Mutating a Minibinder Against PTS Lactose/Cellobiose Transporter Subunit IIA

The target is PTS lactose/cellobiose transporter subunit IIA from Clostridium.

Target sequence: MNEELIVMDIIVSAGEAKGYLYEALSKAKEGKFEEVDALFEKAEEALGRAHDIQTSLITREANGEKLNVSILFVHSQDHLMTCMSEKNLIREIIEMRRERQA

Starting binder: SDAFLSPELREHLRRIAQENIFEEFRPFYEAIARREGLDPDEFFERMRELYEILADETVDEVLAAFIDQ

The predicted pose of the binder on its target:
Amino acid sequence: MNEELIVMDIIVSAGEAKGYLYEALSKAKEGKFEEVDALFEKAEEALGRAHDIQTSLITREANGEKLNVSILFVHSQDHLMTCMSEKNLIREIIEMRRERQA
Amino acid sequence: SDAFLSPELREHLRRIAQENIFEEFRPFYEAIARREGLDPDEFFERMRELYEILADETVDEVLAAFIDQ
Repeated sequence: MNEELIVMDIIVSAGEAKGYLYEALSKAKEGKFEEVDALFEKAEEALGRAHDIQTSLITREANGEKLNVSILFVHSQDHLMTCMSEKNLIREIIEMRRERQA
Repeated sequence: SDAFLSPELREHLRRIAQENIFEEFRPFYEAIARREGLDPDEFFERMRELYEILADETVDEVLAAFIDQ
């Protein structure tokens, strides 16, 4: 049973995305917007992997497979949700900063 | 800057932090409710309330990271 590994993949991928998002925020503070765009693309790629894993779990549950609900599983959902919120927030802040410097 | 500290901007960021996110998790929360013997609709709405707190805390974290040097 590899459900624990799948759940860990969500945590790892979301964690990678968060790292890139906060680095992008840091580079935006320095006005290094070419680095910001590259970091944000990497963040979206990592978040996309976490979201794809999430989608696969939804599909398996819809097909009648039982999900093993654990503390780690709940934690992975918190990580994914906060990462999605962080992406929205950091994108907005970066765009506001970019517009002010234009 | 001062613009990021205004109540109006903070409220805007709260809405952005939550926009189009939580509803995507409905199938997961309903699955959890079924396995735990809980009412799916009641459980989902309780989790929404907790998520709104989590999203508000996320606004604080992002703003702190942006304002700090």

All structures and binding outcomes here are computed predictions rather than measurements.

The first candidate carries Ile16→Gln and scores far below the starting binder, which serves as the reference. In the binder's first helix, Ile16 packs against target Asn88 and Leu89. Glutamine keeps the backbone hydrogen bond to Asn88 but packs against target Glu92 instead. The site probably suits a branched hydrocarbon better than a polar amide.

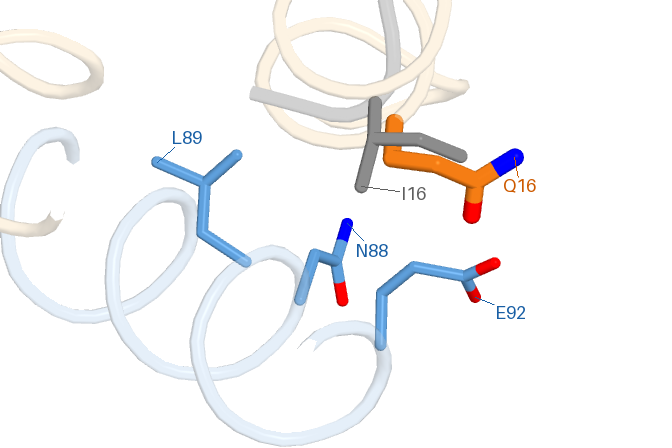
Ile16→Gln beside target Asn88, Leu89 and Glu92, with the old side chain gray, the new one orange and target residues blue. Each close-up shows one of several predicted models, with close polar atoms joined by dashes; the text goes by what most predictions agree on, which may be fewer bonds.

With Val62→Pro, predicted affinity is much lower. Val62, in the binder's third helix, rests against target Tyr22, Leu89 and Ile90, and the mutant has no reliable modelled binding position. Proline lacks the backbone NH that a helix needs for hydrogen bonding, so it may distort the helix at this hydrophobic patch.

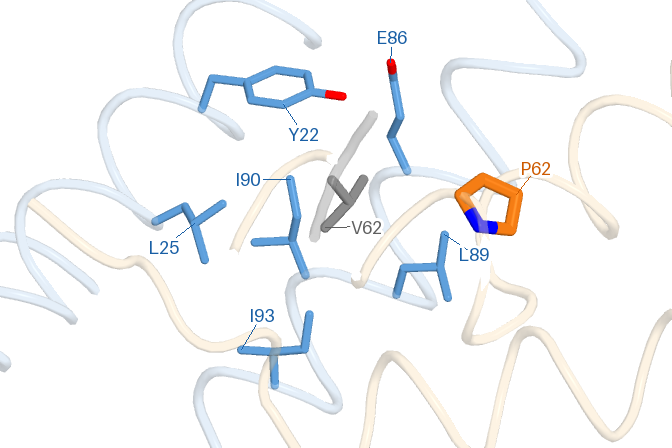
Val62→Pro laid onto the reference pose, near target Tyr22, Leu89 and Ile90.

Phe28→Leu leaves predicted affinity about the same. In the binder's second helix, the ring contacts target Phe73 and Gln77, while leucine keeps Phe73 and trades Gln77 for Ile58. An aliphatic side chain apparently serves this nonpolar surface about as well as an aromatic one. The reference keeps phenylalanine.

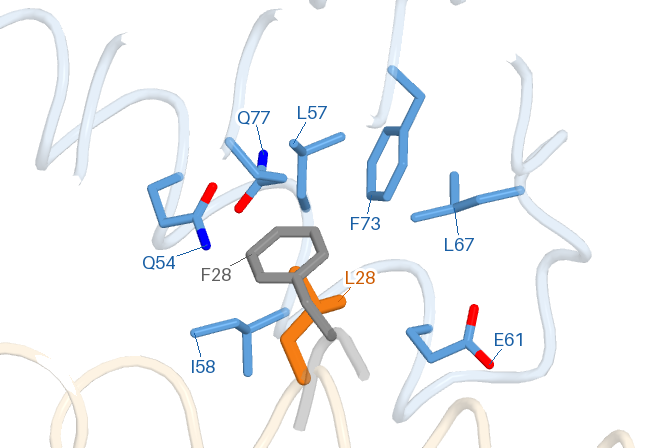
Phe28→Leu with target Ile58, Phe73 and Gln77.

For Glu36→Phe + Val59→Leu + Val62→Ser, the predicted effect is strongly negative. Binder Glu36 has no steady target contact, but both valines pack against target Leu89, and the candidate cannot be placed with confidence. Putting a small polar serine on the hydrophobic patch is a plausible cause, although the other mutations may contribute.

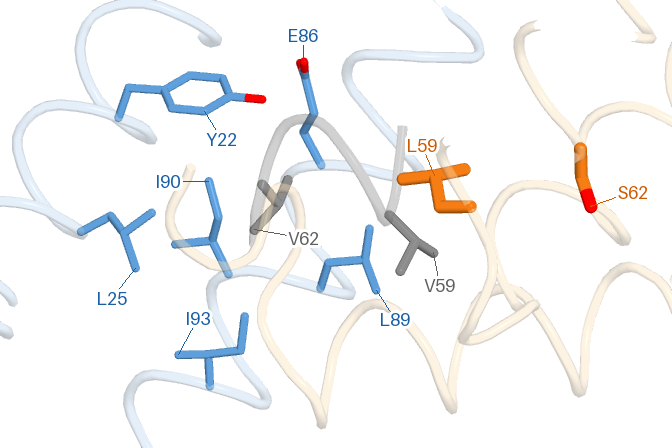
Val62→Ser and Val59→Leu laid onto the reference pose, near target Tyr22, Leu89 and Ile90.

The next candidate, Phe28→Tyr + Ile32→Val + Ala65→Lys, scores below the reference. The tyrosine still meets target Phe73 and Gln77, and the valine still meets target Val69. Lysine, in the third helix, stays against target Tyr22 but loses the backbone hydrogen bond that Ala65 makes to target Lys29. That loss may matter, but this combination does not isolate it.

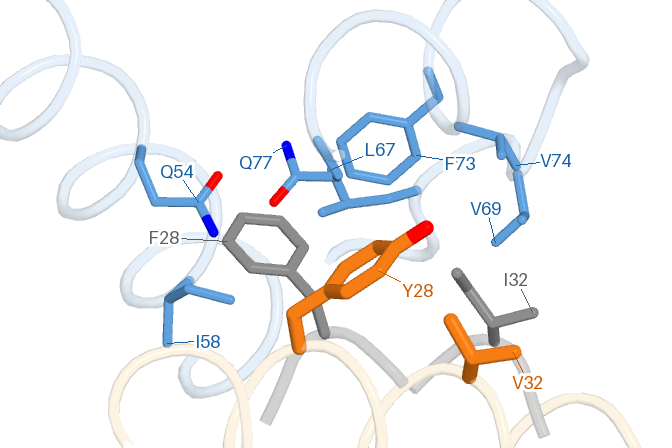
Phe28→Tyr and Ile32→Val with target Val69, Phe73 and Gln77.

Predicted affinity is far lower for Leu9→Met + Ala17→Met + Arg35→Asp. In the reference, binder Leu9 touches target Met96, Ala17 lies against target Leu89, and Arg35 reaches the target loop at Lys66 and Leu67. No dependable complex emerges for the mutant. Methionine might crowd the alanine's site, or aspartate might be repelled by target Glu61, and these effects cannot be separated.

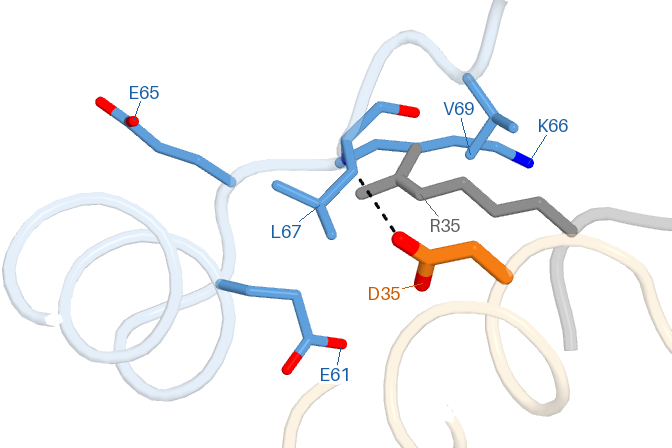
Arg35→Asp near target Glu61, Lys66 and Leu67.

Ala65→Gln on its own has a negative predicted effect. Like lysine, glutamine keeps the contact with target Tyr22 and loses the backbone bond to target Lys29. The salt bridge from binder Arg34 to target Glu61 also disappears. A side chain larger than alanine may shift how this end of the helix sits on the target.

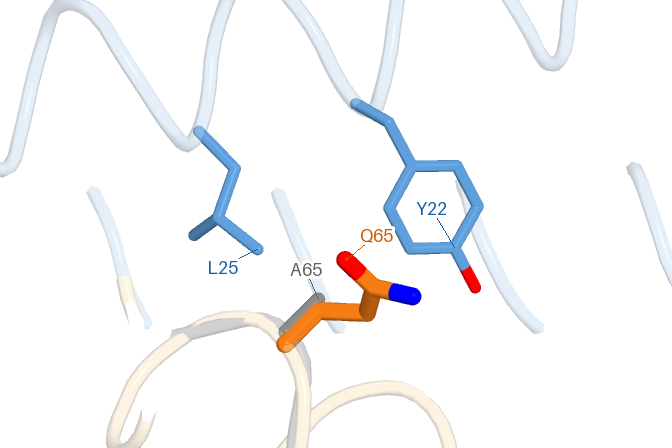
Ala65→Gln beside target Tyr22 and Leu25.

Leu9→Gln + Phe28→Tyr + Asp68→Glu scores far below the reference. The glutamine only grazes target Met96, and the tyrosine leaves target Phe73 and Gln77 for slight contact with Gln54 and Ile58. Binder Glu68 gains a backbone hydrogen bond to target Lys29, but weaker packing at two sites seems to outweigh it. Tyr28 held its contacts in the earlier combination, so its displacement may depend on the accompanying mutations.

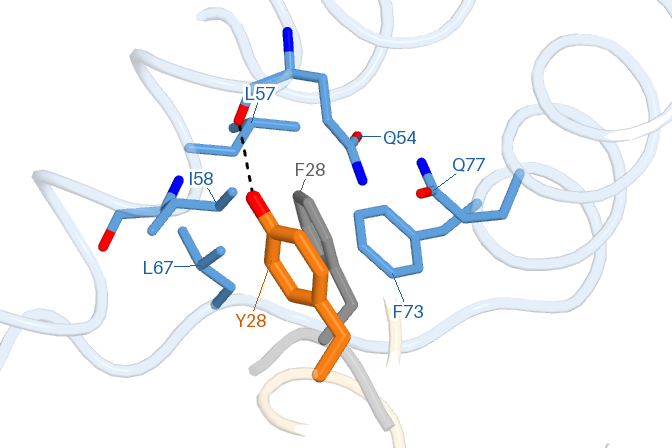
Phe28→Tyr among target Gln54, Ile58, Phe73 and Gln77.

The predicted effect of Val59→Pro is strongly negative. Binder Val59 packs against target Leu89, whereas the proline variant finds no convincing placement. As at position 62, disruption of the third helix is a likely explanation.

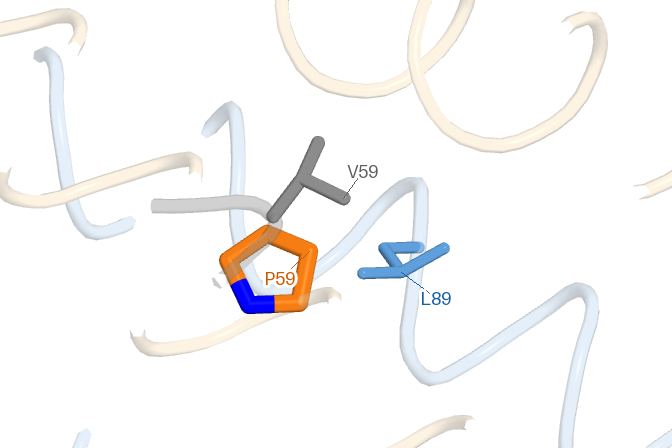
Val59→Pro laid onto the reference pose, beside target Leu89.

With Ile21→Val, predicted affinity is higher, and this candidate becomes the reference. Near the start of the second helix, isoleucine contacts target Met84 and Ser85, while valine contacts Met81 and Met84. The shorter side chain, still branched and nonpolar, may fit the methionines more comfortably. Binder Ile16 also loses its contact with target Leu89, so that contact alone is unlikely to explain the result for Ile16→Gln.

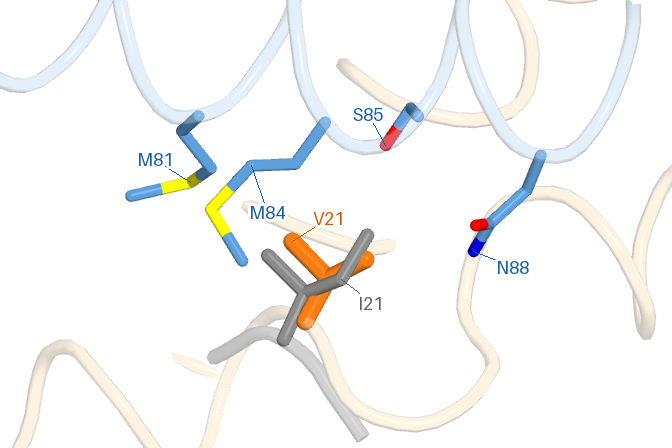
Ile21→Val with target Met81, Met84 and Ser85.

Phe4→Tyr + Arg35→Gln + Arg46→Glu scores above the Val21 reference and replaces it, carrying all four mutations forward. Binder Tyr4 gives up the phenylalanine's contact with target Met96, and position 46 has no steady target contact in either form. Arg35, which in the Val21 design packs against target Val69 and bonds to its backbone, gives way to a glutamine that lies along target Lys66 and Leu67 and bonds to the Leu67 backbone. A neutral amide may suit a loop bearing lysine, but no single mutation can be credited.

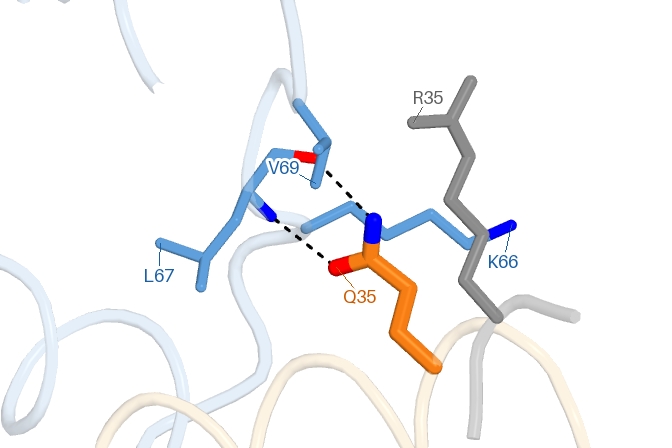
Arg35→Gln beside target Lys66, Leu67 and Val69.

For His12→Trp + Leu54→Gln + Ala65→Val, predicted affinity is lower. Tryptophan packs against target Glu92 without the histidine's hydrogen bond. Binder Leu54 lies against target Asp78 and Thr82, whereas glutamine only brushes Thr82. Val65 adds contact with target Leu25 and keeps its backbone bond to target Lys29, but neighbouring binder Phe66 loses its own. The added packing apparently fails to offset these losses.

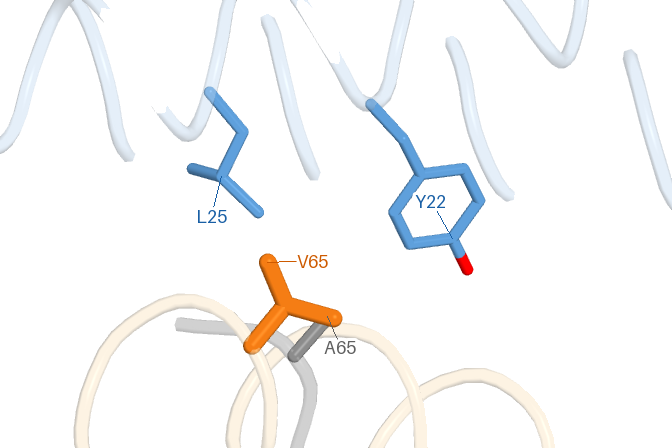
Ala65→Val beside target Tyr22 and Leu25.

Ala17→Ile + Phe25→Leu + Ala31→His has a strongly negative predicted effect. Binder Ala17 sits against target Leu89, Phe25 covers target Gln54, Leu80, Met81 and Met84, and Ala31 touches target Glu61. The mutant's placement is too uncertain to assign contacts. Crowding at either alanine site is possible, as is poorer packing by leucine.

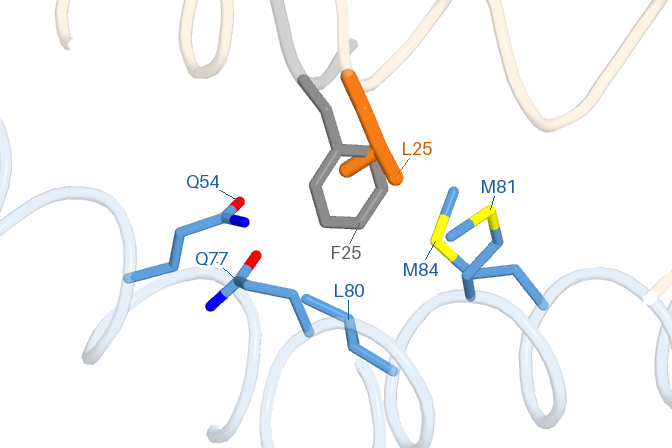
Phe25→Leu with target Gln54, Leu80, Met81 and Met84.

Phe25→Asn scores about level with the reference, which is retained. Asparagine gives up packing on target Leu80 and Met84, keeps Met81, and forms hydrogen bonds to target Gln54 and Gln77. These polar contacts may compensate for the missing ring. The site therefore seems not to require an aromatic residue, and loss of the ring alone is unlikely to explain the preceding result.

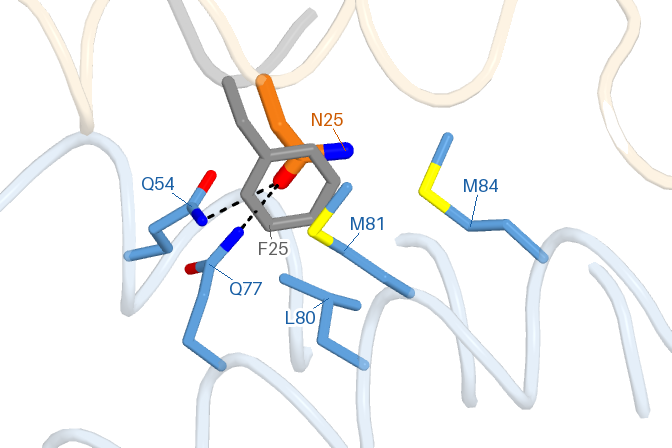
Phe25→Asn with target Gln54, Gln77 and Met81.

The combination Ile16→Leu + Glu19→Leu + Glu61→Leu scores below the reference. Positions 16 and 19 keep their backbone bonds to target Asn88, although Leu16 no longer packs against it. Replacing binder Glu61 removes a negative charge near target Glu86, which might be expected to help, but the leucine makes only marginal contact with Glu86 and Tyr22 of the target. The contacts do not clearly explain the decline.

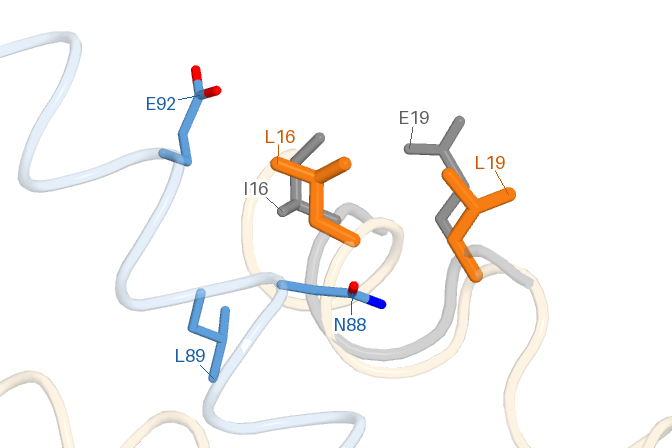
Ile16→Leu and Glu19→Leu near target Asn88, Leu89 and Glu92.

Predicted affinity is much lower with Phe22→Ala + Glu24→Phe + Gln35→Phe. Alanine loses the contact that binder Phe22 makes with target Met81. Phe24 keeps the glutamate's contact with target Met84 and adds target His51. Phe35, whose side chain cannot hydrogen bond as glutamine does, loses steady contact with the target loop at Lys66 and Leu67. The losses at positions 22 and 35 plausibly outweigh the gain at 24.

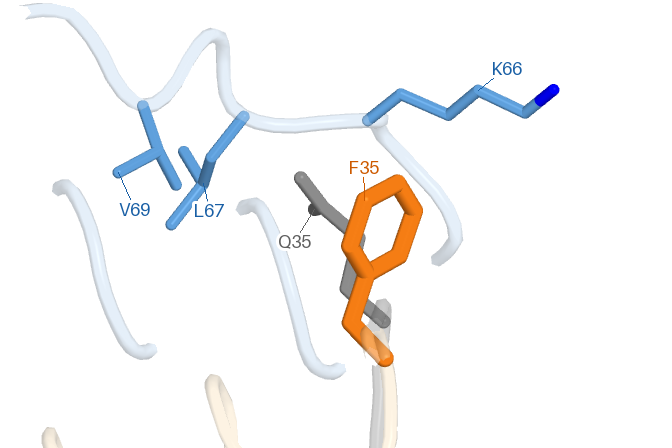
Gln35→Phe near target Lys66, Leu67 and Val69.

The best design overall carries Phe4→Tyr + Ile21→Val + Arg35→Gln + Arg46→Glu. It scores above the starting binder, and its interface is modelled with confidence.

Final binder: SDAYLSPELREHLRRIAQENVFEEFRPFYEAIARQEGLDPDEFFEEMRELYEILADETVDEVLAAFIDQ

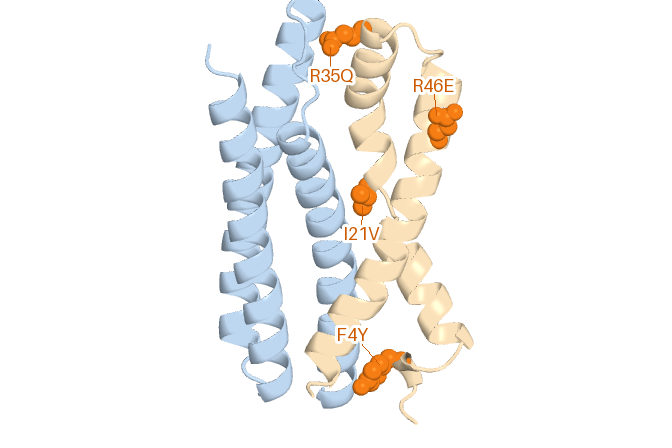
The final complex, with the target pale blue, the binder pale orange and the side chains that differ from the start shown as orange spheres.

Against this target, the predictions favor nonpolar side chains on an unbroken third helix, with binder Val59 and Val62 at the patch around target Leu89 and Phe66 against target Leu25 and Ile93. They favor alanine at binder position 65, where backbone bonds from 65 and 66 reach target Lys29. On the first helix, they support keeping Ile16 by target Asn88 and, less directly, Leu9, His12 and the small Ala17.

On the second helix, the predictions prefer valine to isoleucine at position 21, beside target Met84. Position 25 accepts phenylalanine or a hydrogen-bonding asparagine, and position 28 accepts phenylalanine or leucine against target Phe73. Evidence from combined mutations points to keeping Phe22 on target Met81 and a hydrogen bond donor such as glutamine at 35, facing the target's loop backbone. The clearest changes to avoid are proline at 59 or 62 and glutamine at 16 or 65. Enlarging Ala17, or putting serine at 62 or aspartate or phenylalanine at 35, is also suspect, though these changes appear only in combinations.